Researcher: The target is bacterial formate dehydrogenase subunit delta: MRTQREQLLVMLNQIIDNNSYDRSPEQTADATATHLQKFWARSMKQQIIAYMDEDGSELCETGRLAVQKLQSI

The starting antibody Fv, with heavy (HC) and light (LC) chains each numbered sequentially, is: VH: QVQLVESGGGLVQPGGSLRLSCAASGLTFSDYAFNWVRQAPGKGLEWVSVIFEGGIVVYADSVKGRFTISRHNSKNTLYLEMNSLRPEDTAVYYCARVLPGDGVRMDVWGQGTTVTVSS VL: DIQLTQSPSSLSASVGDRVTITCQASQDFGFNINWYQQKPGKAPKLLIYDTSKLHTGVPSRFSASGSGTDFTFTISSLQPEDIATYYCQHGIINSGNSKTFGGGTKVEIK

Predicted complex (target, then binder):
């Protein structure tokens, strides 16, 4: 069974993968951040932001950018 | 009043294809996300796919690679293109409007369209 | 994967009875639970969202509460028109989690 952090990373990566078609990494990150802001539970958003603040080592480059954009909303 | 109406269901053989449509009225279609949810005979509800207003799509693993969700905002229409159909895809297919919040919820549902995959 | 287990799978009660349905999540992500009513041959209807908030137009005899992994749905005084199957649902959507709904609870009148 995955930890909660591992599950959030899997979900985030699925969103990124589904949104990278015909988009730049920046465009994908924008769409992803908007999705997280609107549709993820507050606790899930807090957890992924906290992970980024700690070290974020398992976030892909587009994922890091998406979480940075989420924080500035 | 917001209304969703599904169409395009029918009887197909295994390996066949169908395209479902969901016509929406009484809303600004481009502002919303939409789900397809299915229900096999005598069974519970199963989420199939979602398309968000920004074009983000997500698929259940059981349909990934075979089904394509899409939207045409100026026609107020949601689509589900189904290929390589299997008997286990037999179900009533509902479209539903998705609202943002702490997770997704579906406040408006269509009446469903029936897909039967059988030899 | 986050699964929802509803109990009971079916029940019979008399008009006027208090009916309680439970929904247990396999994990606590801090999410909310929604509740839907589905009458035979019809599409589901949203009754309750964000764990405890009544959707517009839903009679006050319906209520729900819970947190963590344990959620309940209550009909305070069962009416004949409440014959339906009730589903709990979490809103966490990803490719591997097609089981966002509980298995359903069929409610019948004695």
């Amino acid at each position: 069974m995955r930890t909660q952090r591992e599950q959030l990373l899997v979900m985030l990566n699925q969103i990124i993968d589904n949104n990278s078609y015909d988009r730049s990494p920046e465009q994908t990150a924008d769409a992803t951040a908007t999705h997280l802001q609107k549709f993820w539970a507050r606790s899930m958003k807090q957890q992924i932001i906290a992970y980024m603040d700690e070290d974020g080592s398992e976030l892909c480059e587009t994922g890091r950018l998406a979480v940075q954009k989420l924080q500035s909303i | 009043q917001v209304q969703l109406v599904e169409s395009g269901g029918g009887l197909v053989q295994p390996g066949g294809s169908l395209r479902l449509s969901c016509a929406a009225s009484g809303l600004t279609f481009s502002d919303y996300a939409f789900n397809w949810v299915r229900q096999a005979p005598g069974k519970g509800l199963e989420w199939v796919s979602v398309i968000f207003e920004g074009g983000i799509v997500v698929y259940a693993d059981s349909v990934k690679g075979r089904f394509t969700i899409s939207r045409h905002n100026s026609k107020n229409t949601l689509y589900l293109e189904m290929n390589s159909l299997r008997p286990e895809d037999t179900a009533v297919y509902y479209c539903a409007r998705v609202l943002p919040g702490d997770g997704v919820r579906m406040d408006v549902w269509g009446q469903g369209t029936t897909v039967t995959v059988s030899s | 994967d986050i699964q929802l287990t509803q109990s009971p799978s079916s029940l019979s009660a008399s008009v006027g009875d208090r009916v309680t349905i439970t929904c247990q999540a396999s994990q606590d992500f801090g999410f909310n639970i929604n509740w839907y009513q589905q009458k035979p041959g019809k599409a589901p209807k949203l009754l309750i969202y964000d764990t405890s908030k009544l959707h517009t137009g839903v009679p006050s005899r319906f209520s729900a509460s819970g947190s963590g992994t344990d959620f309940t749905f209550t009909i305070s005084s069962l009416q004949p028109e409440d014959i339906a199957t009730y589903y709990c649902q979490h809103g966490i959507i990803n490719s591997g989690n097609s089981k966002t709904f509980g298995g359903g609870t069929k409610v019948e009148i004695k």

Modeller: All structures and binding effects here are computed, and would need experiments to confirm them.

Researcher: After HC Phe52 to Arg, Pro100 to Ile and Val104 to Leu, does the antibody bind more or less avidly?

Modeller: Less avidly, the prediction suggests. The original residues all lie against target Phe39, with HC Phe52 also meeting target His35. The variant cannot be placed reliably, so the cause is unclear.

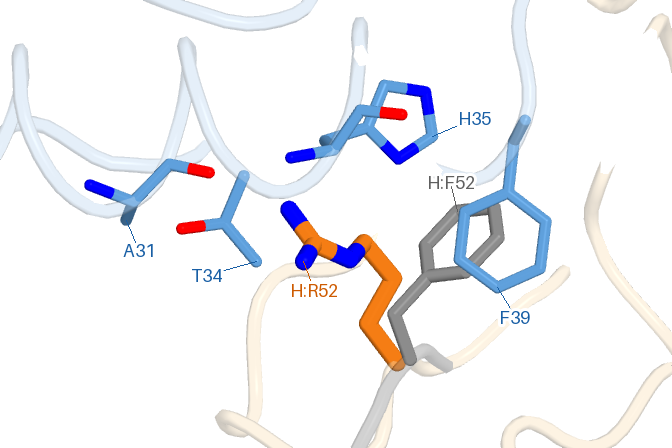
HC Phe52 to Arg, with the old side chain gray, the new one orange, and target His35 and Phe39 among the residues in blue. Dashes in these pictures mark polar contacts in a single prediction; the description keeps to bonds found in a majority of the models.

Researcher: True or false: with HC Gly101 to Arg, HC Asp102 to Lys and LC Phe29 to His, binding falls below the starting design's.

Modeller: True; predicted binding is far weaker. Originally, HC Gly101 and Asp102 hydrogen-bond to the target's backbone, and LC Phe29 rests on target Gln4, Gln7 and Leu8. The new pose is too uncertain to interpret. The start remains the incumbent, the design each variant builds on.

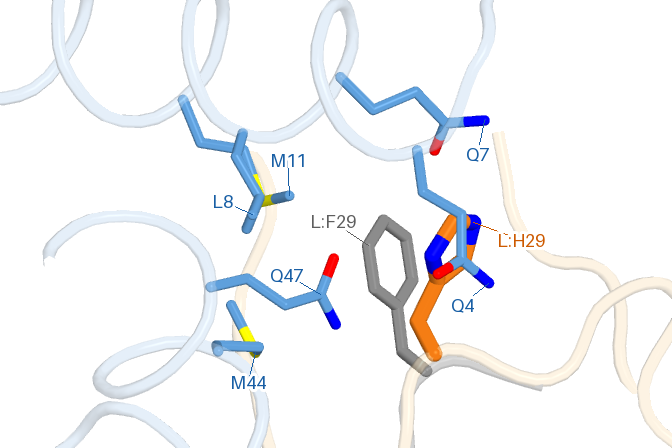
LC Phe29 to His, near target Gln4, Gln7 and Leu8.

Researcher: Give me a call on HC Ile56 to Leu, Leu99 to Arg and Pro100 to Ile: keep, cut or indifferent?

Modeller: Cut; modelled binding worsens. HC position 56 loses target His35, HC position 100 loses target Phe39, and the arginine finds no lasting partner. HC Gly101's backbone bond to target Lys38 also goes, and new LC hydrogen bonds apparently cannot compensate.

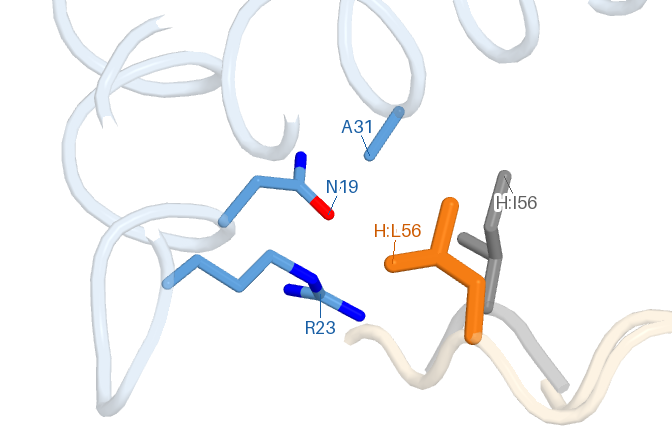
HC Ile56 to Leu, near target Asn19, Arg23 and Ala31.

Researcher: Is complex formation favoured or disfavoured by HC Phe52 to Glu, HC Asp102 to Glu and LC Ile93 to Leu?

Modeller: Strongly favoured in the prediction, making this the incumbent. HC Glu52 keeps the ring's contacts with target His35 and Phe39 and adds a hydrogen bond to that histidine, as does LC Leu93's backbone. HC Glu102 loses the aspartate's bond to target Arg42's backbone. Giving the histidine polar partners may explain the gain, though no replacement is isolated.

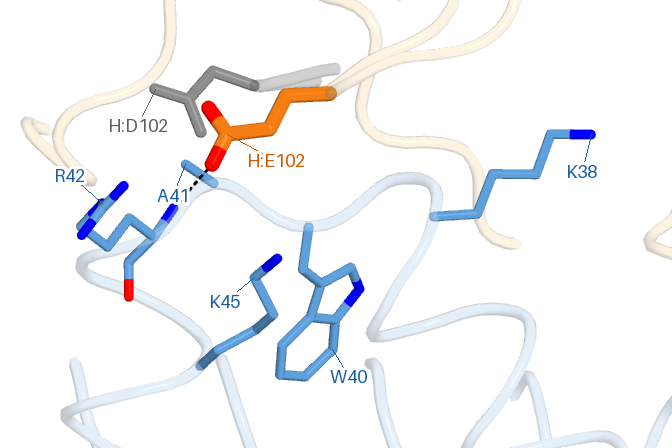
HC Asp102 to Glu, near target Ala41, Arg42 and Lys45.

Researcher: Is the variant with HC Glu52 to Ile and LC Gly30 to Leu stronger or weaker than the incumbent?

Modeller: Much weaker, as computed. Isoleucine still touches target Phe39, but its side chain cannot hydrogen-bond to target His35. The leucine's added contacts, including target Ser43, Met44 and Gln47, do not rescue the variant.

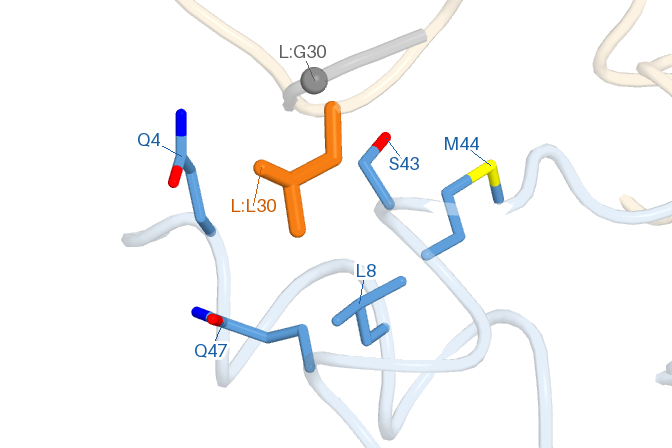
LC Gly30 to Leu, near target Ser43, Met44 and Gln47.

Researcher: Is binding lost with HC Glu52 to Gly, HC Val57 to Phe and LC Asn94 to Leu?

Modeller: Yes, predicted binding declines sharply. Glycine gives up target His35 and Phe39, and LC position 94 leaves target Met11. These losses probably outweigh the phenylalanine's new contact with target Asn18.

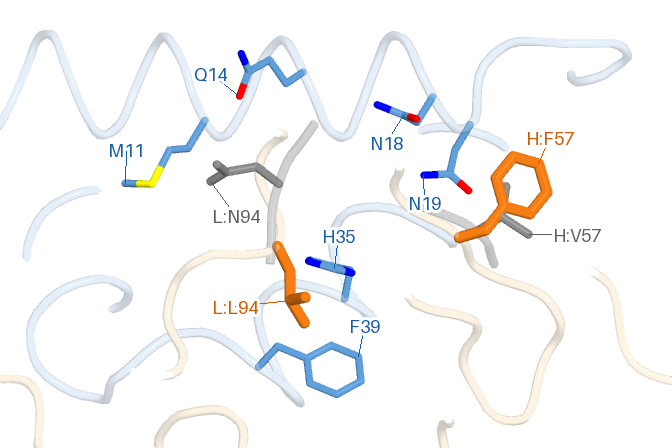
LC Asn94 to Leu and HC Val57 to Phe, with target Met11, Asn18 and Asn19.

Researcher: After HC Val104 to Phe, LC Gly91 to Asn and LC Asn94 to Lys, is binding more or less avid?

Modeller: Far less avid, by prediction. HC position 104 still meets target Phe39, and LC position 91 still only grazes it. The lysine brings positive charge near target Arg2, so repulsion may contribute.

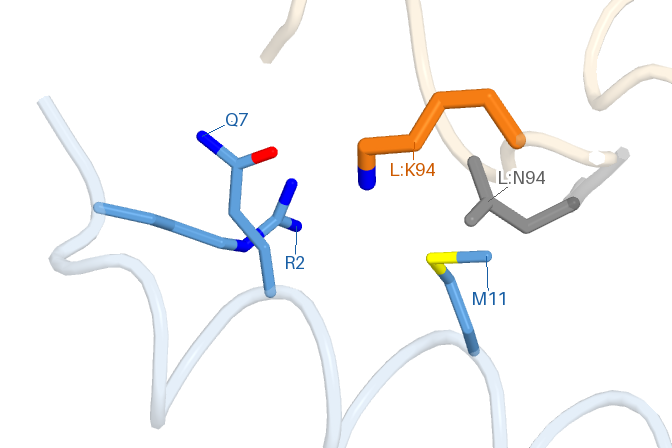
LC Asn94 to Lys, near target Arg2, Gln7 and Met11.

Researcher: True or false: with HC Pro100 to Asp, the antibody no longer binds as well as the incumbent.

Modeller: False; it is predicted to bind better, and becomes the incumbent. The proline has no stable target contact by this stage, whereas aspartate lies against target Lys38 and forms a salt bridge. That lysine already pairs with HC Glu53 and seems to welcome more negative charge.

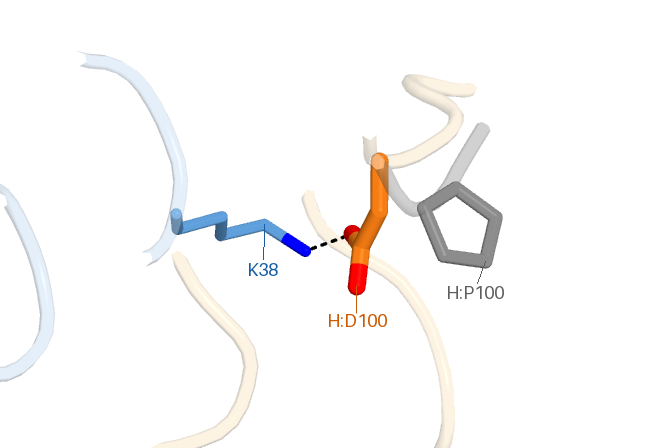
HC Pro100 to Asp, near target Lys38.

Researcher: Keep, cut or indifferent: HC Glu53 to Ile with LC Phe31 to Tyr?

Modeller: Cut; computed binding worsens. Uncharged isoleucine forfeits the salt bridge to target Lys38. That is the likelier cause, since LC position 31 has little target contact with either ring.

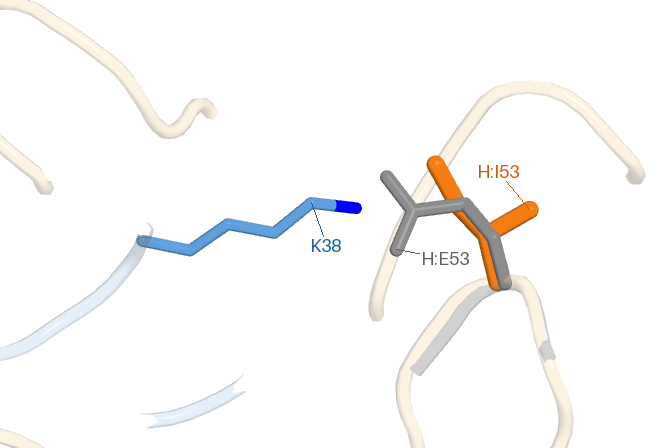
HC Glu53 to Ile, near target Lys38.

Researcher: Do HC Asp100 to Asn and LC Asn94 to Leu favour or disfavour the complex?

Modeller: They disfavour it, as modelled. Asparagine resembles aspartate in shape but lacks its charge, and the salt bridge to target Lys38 disappears. The leucine retains contact with target Met11, so the lost charge is a plausible, though unisolated, cause.

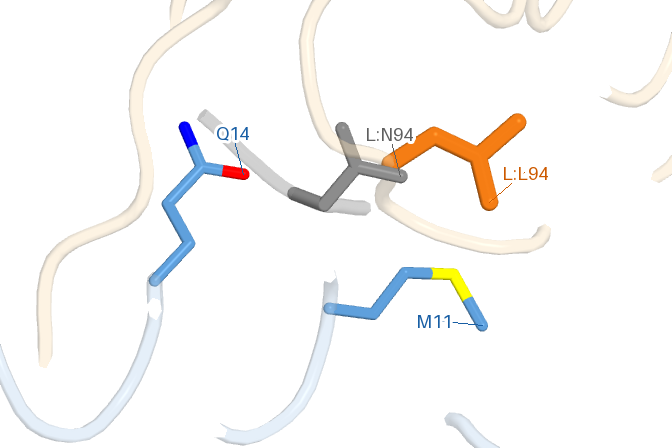
LC Asn94 to Leu, near target Met11 and Gln14.

Researcher: Do HC Ile56 to Tyr, HC Val57 to Tyr and LC Gly30 to Trp make a stronger or weaker binder?

Modeller: Weaker, the prediction says. Both tyrosines reach target Arg23 and the tryptophan settles against target Ser43, but LC Ile92 loses target Trp40. The extra bulk may disturb the fit elsewhere.

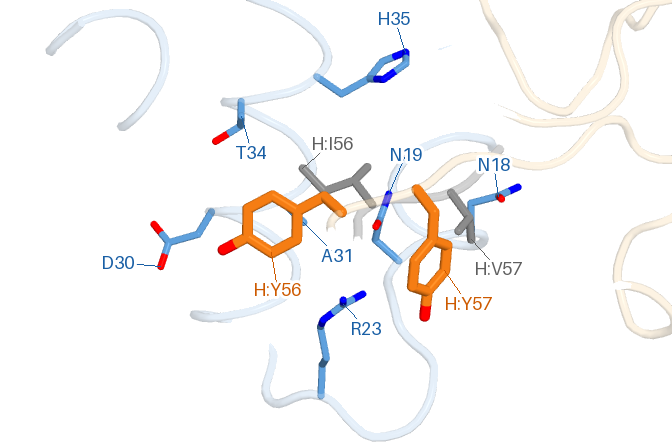
HC Ile56 to Tyr and Val57 to Tyr, near target Asn19, Arg23 and Ala31.

Researcher: Is binding lost with HC Glu52 to Leu and Val104 to Pro?

Modeller: Yes, it is expected to decline. Both positions still touch target Phe39, but leucine exchanges the hydrogen bond and packing at target His35 for contact with target Lys38, apparently a poor trade.

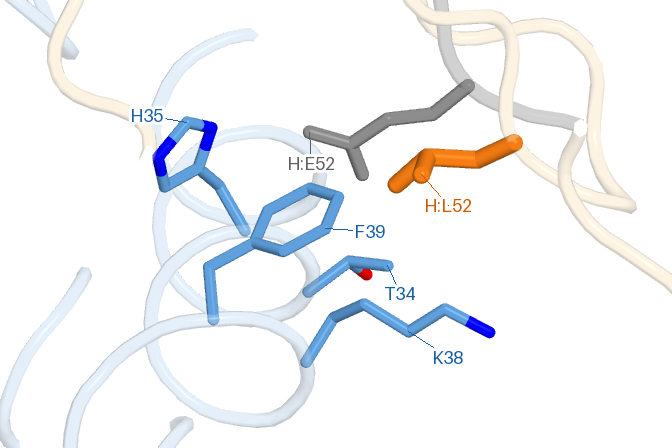
HC Glu52 to Leu, near target His35, Lys38 and Phe39.

Researcher: After HC Glu53 to Asp, does the antibody bind more or less avidly?

Modeller: Less avidly, as computed. The shorter acid keeps its salt bridge to target Lys38, but HC Asp100 loses its own, and LC Leu93 loses its bond to target His35. Glutamate's reach may let both acids share the lysine.

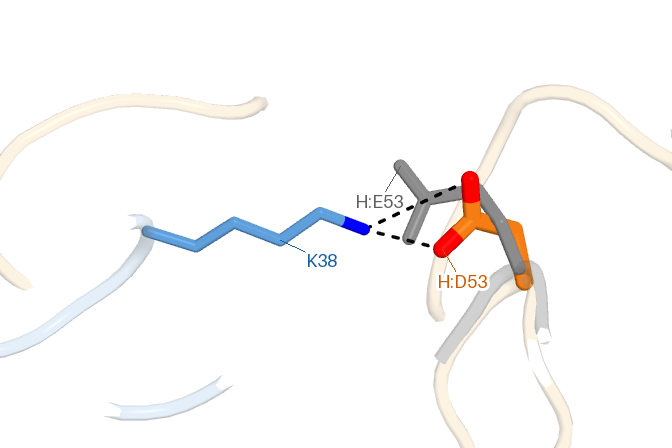
HC Glu53 to Asp, near target Lys38.

Researcher: True or false: HC Ile56 to Lys weakens binding relative to the incumbent.

Modeller: True, and the predicted loss is large. Isoleucine sits against target Ala31 and Thr34, while lysine only skims the alanine, and HC Glu52 loses hold of target His35. A long, charged side chain seems ill suited to this patch of small residues.

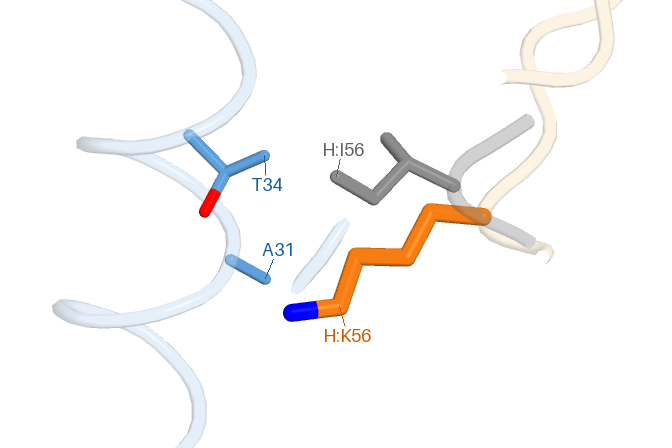
HC Ile56 to Lys, near target Ala31 and Thr34.

Researcher: What is your call on LC Phe29 to Met?

Modeller: Cut; predicted binding worsens. Methionine keeps target Gln4, Gln7 and Leu8 but loses target Met44 and the backbone bond to target Ser43. A rigid ring may span these helical stretches better than a flexible chain.

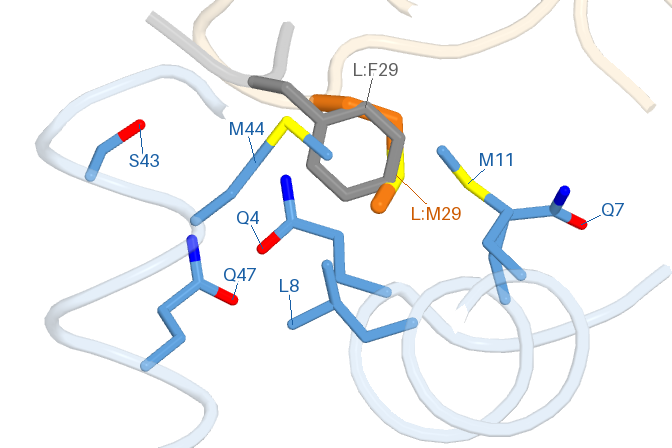
LC Phe29 to Met, near target Leu8, Ser43 and Met44.

Researcher: Is complex formation favoured or disfavoured by HC Glu52 to Tyr?

Modeller: Strongly disfavoured, by prediction. Tyrosine still hydrogen-bonds to target His35 and adds contacts with target Thr34 and Lys38, while HC Val57 loses its backbone bond to target Asn19. Bonding the histidine seems insufficient; glutamate's charge or smaller size may matter too.

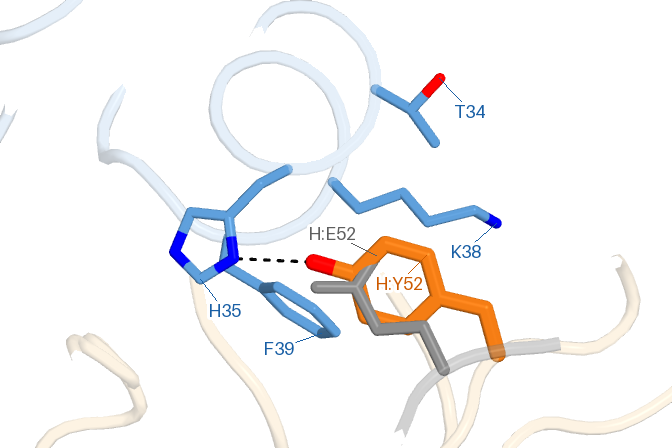
HC Glu52 to Tyr, near target Thr34, His35, Lys38 and Phe39.

Researcher: Is the variant with HC Glu102 to Asp, LC Gln27 to Asn and LC Phe29 to Gln stronger or weaker?

Modeller: Far weaker, as modelled. The shortened residues have little target contact before or after. LC Gln29 loses target Gln7 but keeps the ring's other partners. Lost aromatic packing may matter, though the contacts hardly explain so large a drop.

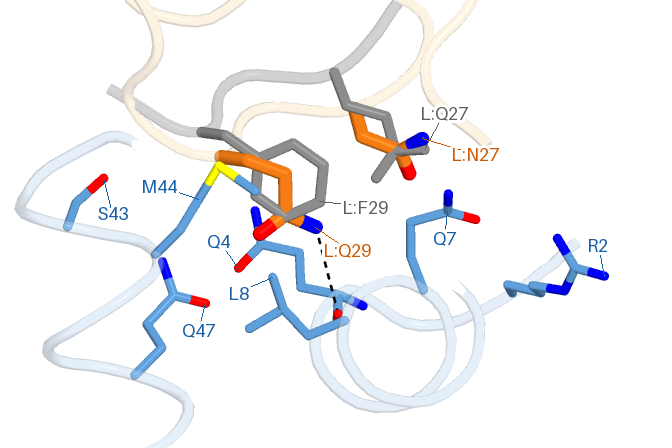
LC Phe29 to Gln and Gln27 to Asn, near target Gln4, Gln7 and Met44.

Researcher: Is binding lost with HC Ile56 to Val and Gly101 to Asp?

Modeller: No, predicted binding improves, and both replacements are kept. Valine preserves contact with target Ala31 and Thr34, and HC Glu52 now also touches target Lys38. The aspartate has no consistent partner, although its charge may complement that lysine from a distance. Neither replacement can be credited alone.

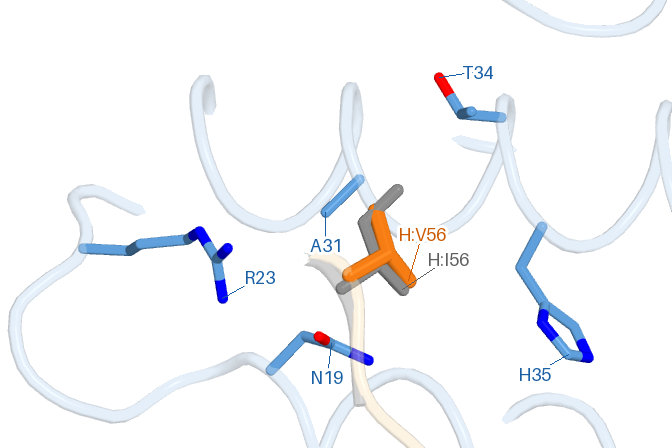
HC Ile56 to Val, near target Ala31 and Thr34.

Researcher: Which design comes out best overall?

Modeller: This incumbent, predicted to bind far better than the start. It carries HC Glu52, Val56, Asp100, Asp101 and Glu102, plus LC Leu93: VH: QVQLVESGGGLVQPGGSLRLSCAASGLTFSDYAFNWVRQAPGKGLEWVSVIEEGGVVVYADSVKGRFTISRHNSKNTLYLEMNSLRPEDTAVYYCARVLDDEGVRMDVWGQGTTVTVSS VL: DIQLTQSPSSLSASVGDRVTITCQASQDFGFNINWYQQKPGKAPKLLIYDTSKLHTGVPSRFSASGSGTDFTFTISSLQPEDIATYYCQHGILNSGNSKTFGGGTKVEIK

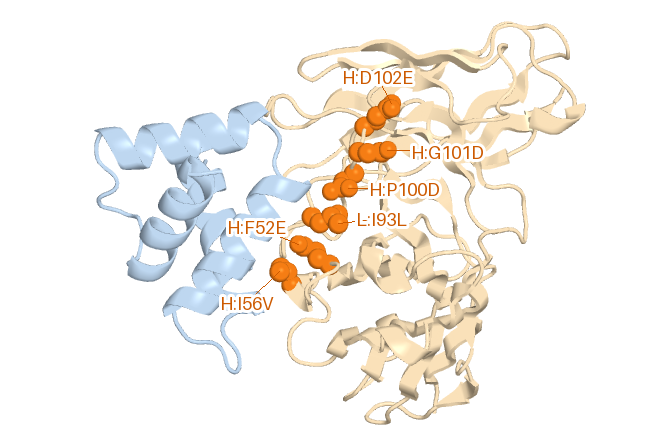
The final complex, with the target pale blue, the binder pale orange and side chains that differ from the start as orange spheres.

Researcher: What does this target want from a binder?

Modeller: The predictions favour acids around target His35 and Lys38: HC Glu52 to hydrogen-bond to the histidine, and HC Glu53 and Asp100 to pair with the lysine. They favour compact hydrophobic residues nearby, with HC Val56 against target Ala31 and Thr34, and HC Val104 and LC Leu93 against target Phe39. Elsewhere they prefer aromatic LC Phe29 spanning target Leu8 and Met44, and neutral, polar LC Asn94, which finally hydrogen-bonds to target Trp40 and the backbone of target Met11.

They argue against neutralising those acids, shortening HC Glu53, removing the ring at LC position 29, or placing lysine at HC position 56 and probably LC position 94. Bulkier residues often add contacts here without improving predicted binding.